Client: What is the target, and where does the binder sit on it?

Consultant: It is a TlpA family protein disulfide reductase from Leptospira. The binder, a nanobody, is modelled against a site made mostly of loops, with some helix and strand residues. Every structure and every effect on binding discussed here is computed rather than measured.

Client: The target sequence is: MNQVRNFCFLLGILTVLSFSSTVSSEEIENVPLYTLSQERKTLYNELPNLGPGDFLILNFTSSFCIPCKEEVPRLLSLVDTWTRSGRSSGKLVLWIVFLEDTRESAQAAAKDLKIGNRAEVLYDTLNTSMRRLRFSGTPTSYVVNGDRQILFKGSGYSEENWNRMLSALGAKR

The starting nanobody is: QLQLVESGGGLVQAGGSMRLSCAASRNIDNIVMGWHRQAPGKQRELVAKILDDKIAYADSVKGRFTISRDNTKNTVYLQMNSLKVEDTAVYYCAADDDKPFQRYWGQGTQVTVSS

Co-folded model of the target and the binder:
């Protein structure tokens, strides 16, 4: 009698724990973006170029974003140090997406941030990304892999979100 | 919880002027404030935004619209001059806050420009 009840309770607990422990990563939706050369670029056309151990950091910003002025230079430094890491790491790709900016204002902001060739600079003047991905402001960052899995989503810039992002990248310090 | 209340919309003839106001429920220092509009059957689009002295306009309204703010009244304004029928839309006030981290919207005010 107690064993049957305990088995059903344990089975119910195991089912809940199994669902919790088997939570699959959410798949990122596609977002159409534009390069500074006005070429259309989509997330889904680029993700197949990522192999095992490769990551894309997708950083949504704007020319008006105050905390992005601290966050973007730090992301650029992360890219620099990633290639100098003490072990062979996969590729780290950085996309900086300017929301509600024109090509010209995105280009000017990217120059002021000294992005250079350490990141792909993209713009999304109509802000299709915020609606499709259902985030609510800038900065917002995603880490995704070649299988379209969201490994990290962070709303806002904070040390907590930064450390969560590093953990998702498997970065060891 | 930032509440935004727009006012000043209505019917106006082409070539006319109209001023929209947006009152915020708290201090708007260091908050990006903006105006967006949505015409029937179209996506909501940015019209103008302001952060301190930094201002941006959509190309379609440059030279005709002026965004301004009065931080002592927690209010942002949109002065619309030389109005065109194409300016007909619901106009929304927006605020980008970082505590909590999200964009807030007003309920919108209708602007109808008749020929």
């Amino acid at each position: 009698m107690n064993q049957v009840r305990n088995f059903c309770f344990l089975l119910g607990i195991l089912t809940v724990l199994s669902f919790s422990s088997t939570v699959s990563s959410e798949e990122i939706e596609n977002v159409p973006l534009y390069t500074l050369s006005q070429e259309r670029k989509t997330l889904y056309n680029e993700l197949p170029n990522l192999g095992p151990g490769d990551f894309l950091i997708l950083n949504f910003t704007s020319s008006f974003c105050i905390p992005c002025k601290e966050e973007v230079p730090r992301l650029l430094s992360l890219v620099d140090t990633w290639t100098r890491s003490g072990r062979s790491s996969g590729k780290l790709v950085l996309w900086i997406v300017f929301l509600e900016d024109t090509r010209e204002s995105a280009q000017a902001a990217a120059k002021d941030l000294k992005i250079g060739n350490r990141a792909e600079v993209l713009y999304d003047t109509l802000n299709t990304s915020m609606r499709r991905l259902r985030f609510s402001g800038t900065p917002t960052s995603y880490v995704v892999n070649g299988d379209r899995q969201i490994l990290f989503k962070g709303s806002g810039y904070s040390e907590e979100n930064w450390n969560r992002m590093l953990s998702a990248l498997g970065a060891k310090r | 919880q930032l509440q935004l209340v727009e006012s000043g919309g209505g019917l106006v003839q082409a070539g006319g002027s109209m001023r929209l106001s947006c009152a915020a429920s708290r201090n708007i220092d260091n908050i990006v404030m903006g105006w967006h509009r949505q015409a029937p059957g179209k996506q909501r689009e940015l019209v103008a935004k302001i952060l301190d002295d930094k201002i941006a306009y959509a190309d379609s309204v440059k030279g005709r619209f002026t965004i301004s703010r009065d931080n002592t009244k927690n209010t942002v304004y949109l002065q619309m001059n030389s109005l065109k029928v194409e300016d007909t839309a619901v106009y929304y006030c927006a605020a980008d806050d970082d505590k909590p981290f999200q964009r807030y919207w007003g309920q919108g005010t209708q602007v109808t420009v008749s020929s």

Numbering runs sequentially along each chain, not by an antibody scheme. How do the two meet?

Consultant: The binder's V32 in CDR1 and K49, L51, K54 and A56 in CDR2 surround target F64. From CDR3, F101 rests against the target's T138, P139, S155 and G156, while R103 pairs with target E100. Framework Q43 hydrogen-bonds to target R131.

Client: What does K49I do in the binder's CDR2?

Consultant: Predicted affinity falls sharply. K49 lies against target F64 and hydrogen-bonds to the backbone of target E100. Isoleucine's side chain cannot donate that bond, which may be why the mutant has no reliable placement on the target.

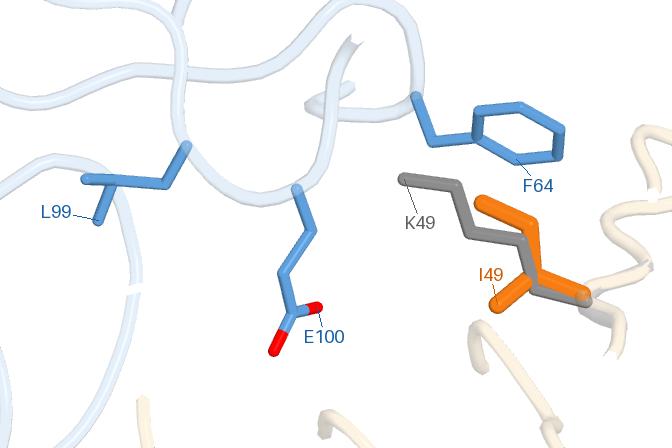
K49I overlaid on the earlier pose, with the old side chain gray, the new one orange and target F64, L99 and E100 blue. Each close-up shows one of several predicted models, with close polar atoms joined by dashes; the description keeps to bonds found in a majority of the models.

Client: And R103Y, in CDR3?

Consultant: It is expected to reduce affinity greatly. R103 forms a salt bridge with target E100, and its backbone bonds to that of target S136. The mutant's pose is uncertain, plausibly because tyrosine has no positive charge to offer E100.

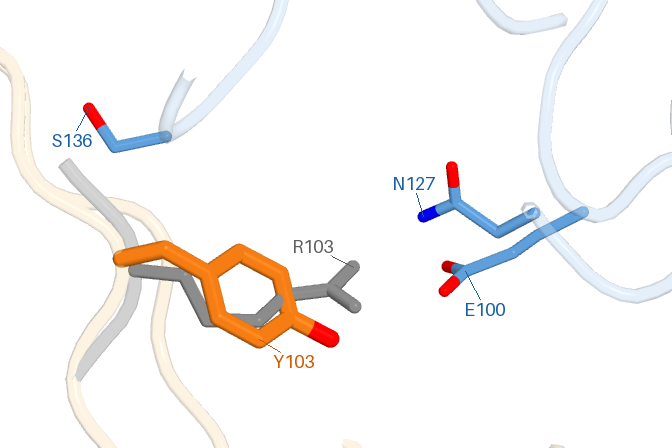
R103Y overlaid on the earlier pose, near target E100, N127 and S136.

Client: What about R103N?

Consultant: Again, predicted affinity falls steeply. Asparagine is polar but short and neutral, so it cannot reproduce the salt bridge, and no dependable pose emerges.

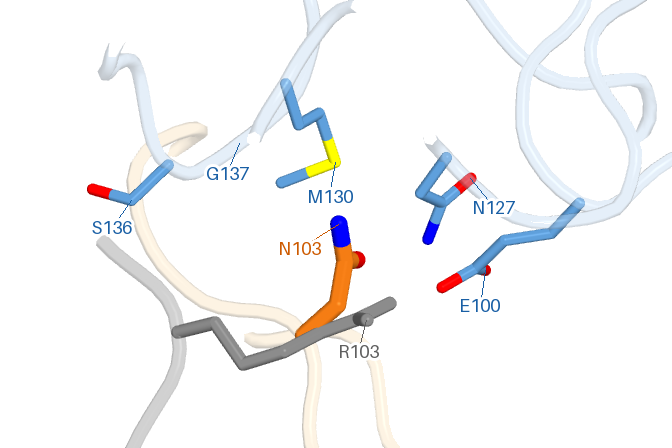
R103N with target E100, N127, S136 and G137.

Client: How does K49L fare in CDR2?

Consultant: Predicted affinity falls, though less than with isoleucine, and the placement is again unreliable. Both replacements are hydrophobic, suggesting that lysine's amino group matters in addition to its carbon chain against target F64.

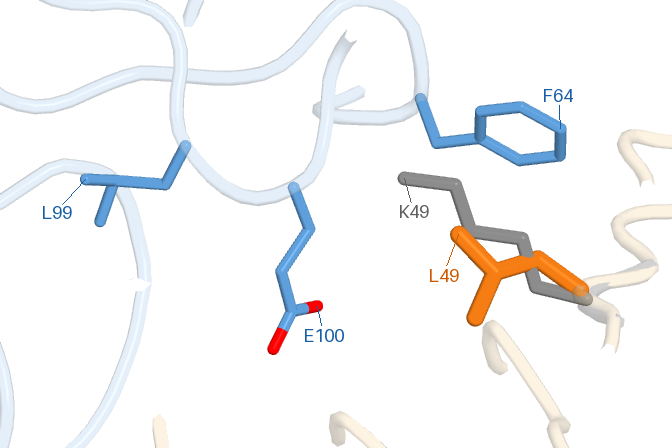
K49L overlaid on the earlier pose, beside target F64, L99 and E100.

Client: What happens with I55T, in the same loop?

Consultant: Predicted affinity is about the same. Both isoleucine and threonine only graze target F64, so this side chain seems to contribute little. The starting design remains the running best.

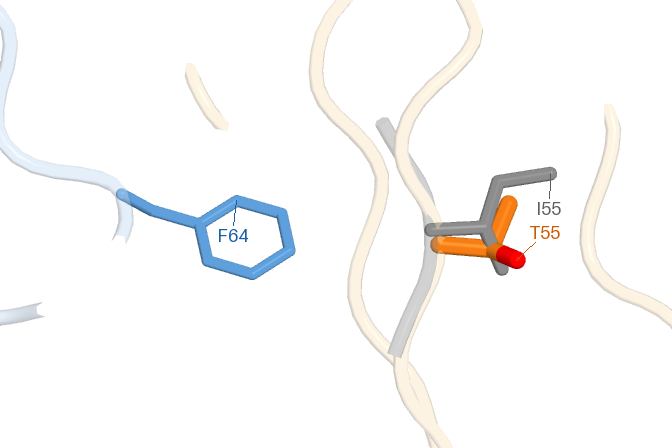
I55T beside target F64.

Client: And K54E next door?

Consultant: A large fall in affinity is predicted. K54 leans on target F64 and donates a hydrogen bond to the backbone of target S63. Glutamate cannot donate it and probably sits poorly near a backbone oxygen. The mutant finds no convincing pose.

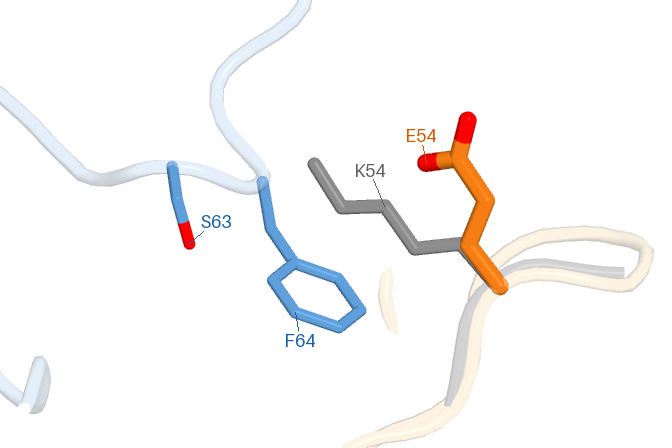
K54E overlaid on the earlier pose, with target S63 and F64.

Client: What does A56L do, also in CDR2?

Consultant: Predicted affinity rises, making this mutant the running best. Alanine already touches target F64, and leucine keeps that contact, probably covering more of the aromatic ring. The binder's framework L46 also comes against target E100.

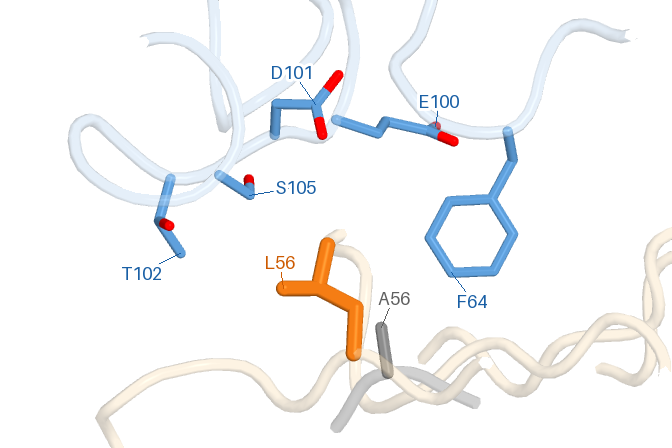
A56L with target F64, E100, D101 and T102.

Client: With L56 carried forward, what about D98Q in CDR3?

Consultant: This mutation is expected to enhance affinity, and it joins the running best. Aspartate only brushes target P67. Glutamine lies against the target's I66 and P67 and hydrogen-bonds to its backbone at F64 and I66. A longer, neutral side chain likely suits this hydrophobic patch better than a charge. The gain comes even though binder R103 loses its backbone bond to target S136.

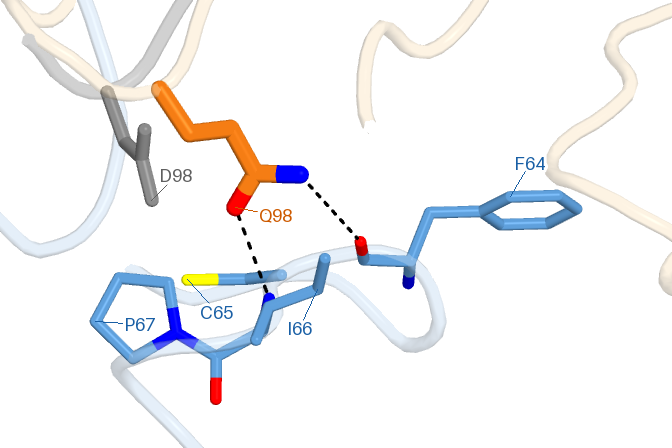
D98Q with target F64, C65, I66 and P67.

Client: How does R103Y fare on this background?

Consultant: Predicted affinity falls. Tyrosine touches target E100 and hydrogen-bonds to it, replacing the salt bridge. Binder H36 also bonds to E100, binder Q98 reaches target C65, and the binder's D59 and D96 no longer sit close to the like charges of target E104 and E100. Apparently these changes do not make up for losing arginine.

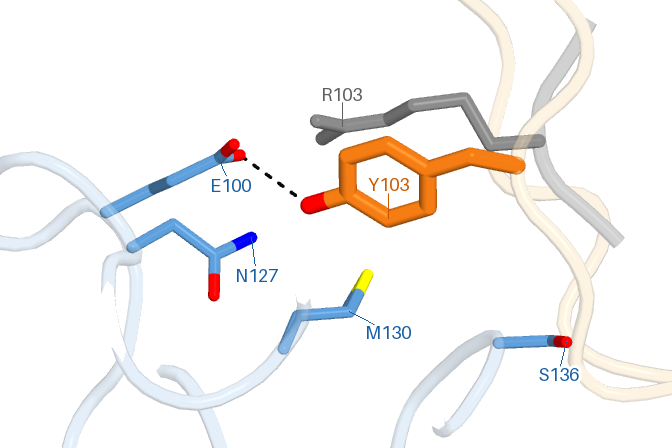
R103Y with target E100, N127, M130 and S136.

Client: What about D96F, also in CDR3?

Consultant: It is expected to reduce affinity. Phenylalanine removes the negative charge near target E100 and settles against target G137 and T138, which looks attractive. Other contacts shift both ways: for instance, binder H36 gains a bond to E100, while binder L46 leaves E100 and binder F101 leaves target P67. The contacts do not clearly explain the result.

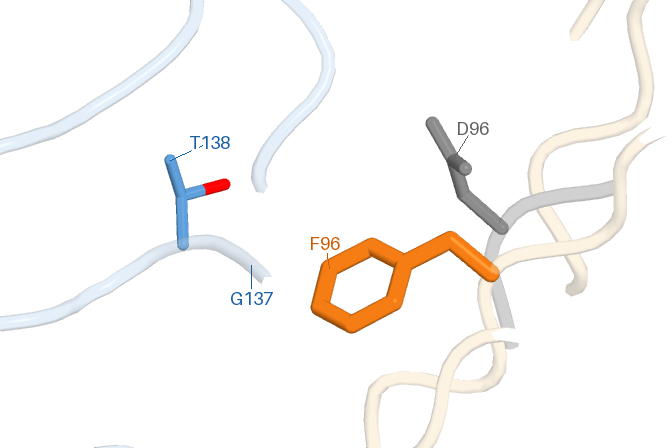
D96F beside target G137 and T138.

Client: Back in CDR2, what does I50F do?

Consultant: Predicted affinity falls sharply, and the mutant cannot be placed with confidence. I50 hardly meets target F64, so lost contact is no real explanation. The bulkier ring may disturb the loop that presents its neighbours K49 and L51.

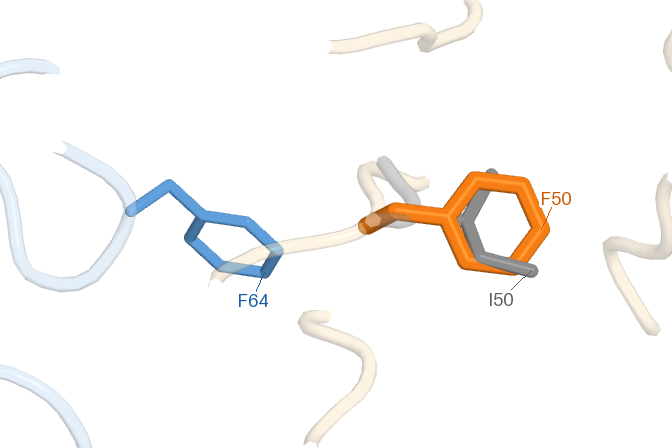
I50F overlaid on the earlier pose, near target F64.

Client: And R103K in CDR3?

Consultant: Affinity is predicted to fall, although lysine keeps the salt bridge with target E100. The contacts leave the difference unexplained, but arginine's longer reach and flat guanidinium group may engage the carboxylate better.

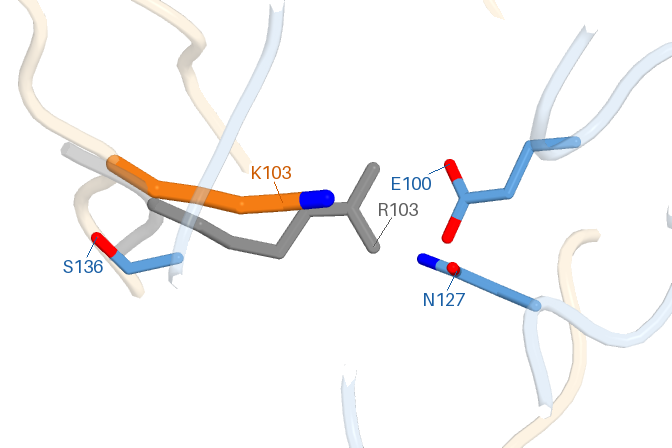
R103K with target E100, N127 and S136.

Client: What about R103H?

Consultant: This mutation is expected to reduce affinity greatly. Histidine lies against target S136 and G137 and bonds to their backbone, but the salt bridge is gone. Among other shifts, binder H36 bonds to target E100, while binder Q98 and F101 lose their packing against target I66 and P67, respectively. A short, mostly neutral ring seems a poor substitute for arginine.

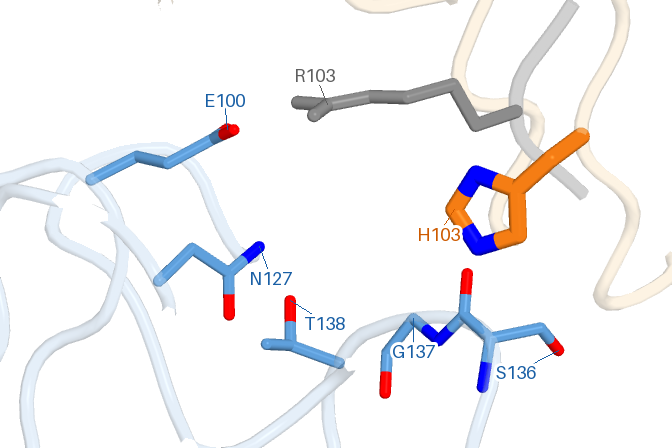
R103H with target E100, S136, G137 and T138.

Client: What happens with F101I, in the same loop?

Consultant: Predicted affinity rises, and the running best now includes I101. Phenylalanine touches target P67, T138, P139 and G156; isoleucine keeps T138 and G156 and adds G137. Binder Q98 also shifts, trading its contacts with target I66 for a bond to the backbone of target T138. The smaller, branched side chain may fit these glycines more closely and leave room for Q98.

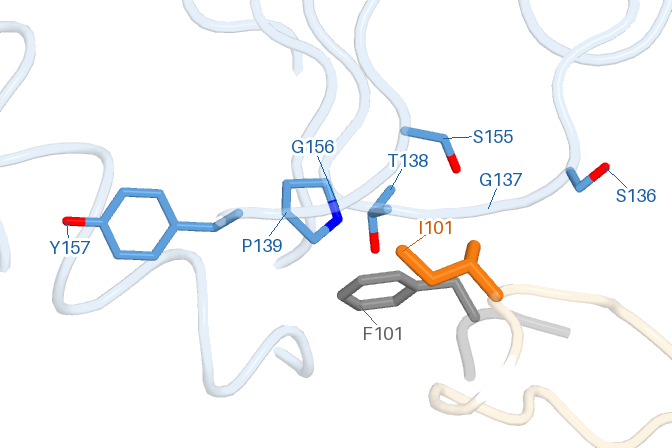
F101I with target G137, T138, P139 and G156.

Client: And Q102L beside it?

Consultant: Predicted affinity hardly changes, so Q102 stays. Glutamine only skims target S136 and leucine makes no lasting contact, which suggests a peripheral position.

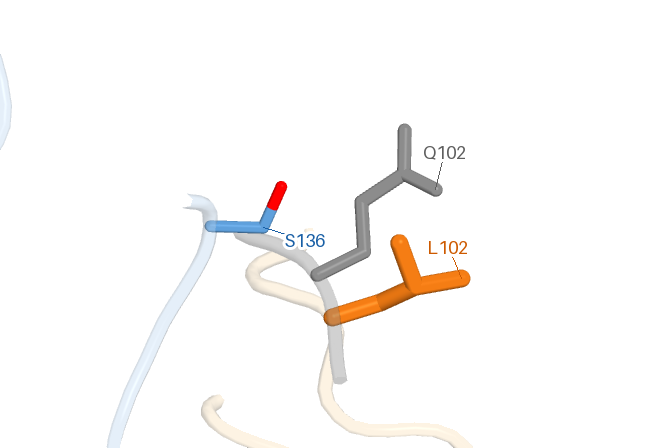
Q102L near target S136.

Client: How does Q98L fare?

Consultant: Affinity is expected to hold about level, and the running best keeps Q98. Leucine retains the contact with target P67 but gives up the bond to the backbone of target T138. That bond may be worth little, or hydrophobic contact may compensate for it.

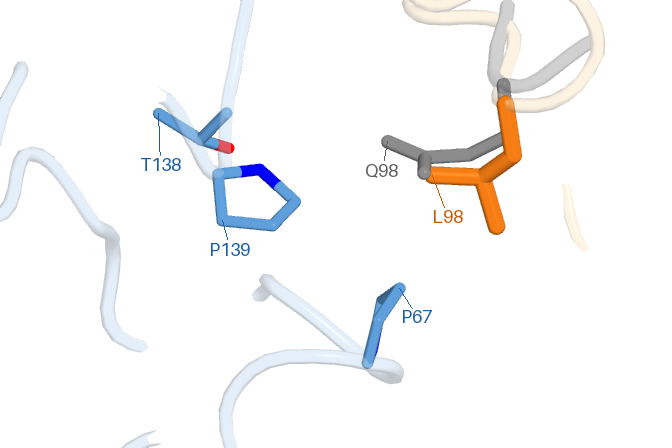
Q98L with target P67, T138 and P139.

Client: Which design is best overall?

Consultant: The one carrying A56L, D98Q and F101I. Its predicted affinity is far above that of the start, and its interface is modelled with confidence.

Its sequence is: QLQLVESGGGLVQAGGSMRLSCAASRNIDNIVMGWHRQAPGKQRELVAKILDDKILYADSVKGRFTISRDNTKNTVYLQMNSLKVEDTAVYYCAADDQKPIQRYWGQGTQVTVSS

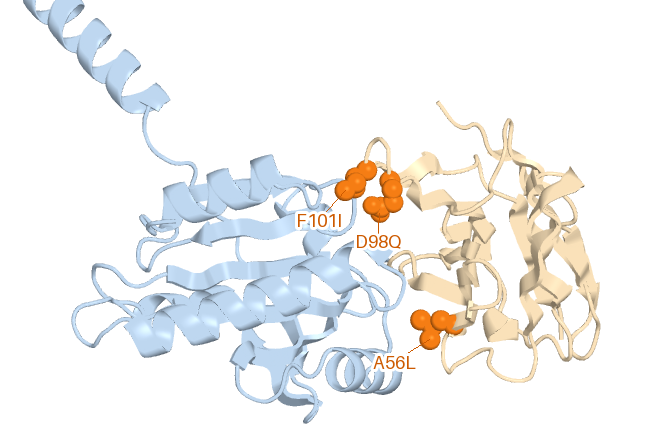
The final complex, with the target pale blue, the binder pale orange and the side chains from A56L, D98Q and F101I as orange spheres.

Client: So what does this target want from a binder?

Consultant: The predictions favor enclosing target F64 with the binder's V32, L51, L56 and the carbon chains of K49 and K54, with leucine preferred over alanine at 56. Both lysines also donate hydrogen bonds to the target backbone, and K49 reaches target S62 in the final design. In CDR3, the predictions favor arginine at 103 to pair with target E100, isoleucine over phenylalanine at 101 against target G137, T138 and G156, and a neutral glutamine or leucine at 98 beside target P67.

They disfavor aliphatic replacements at binder position 49, a reversed charge at 54, phenylalanine at 50 or 96, and every replacement tried at 103, even lysine. Positions 55 and 102 tolerate the mutations tried. Removing a like-charge pair or adding contacts is not enough by itself to raise predicted affinity, as D96F shows.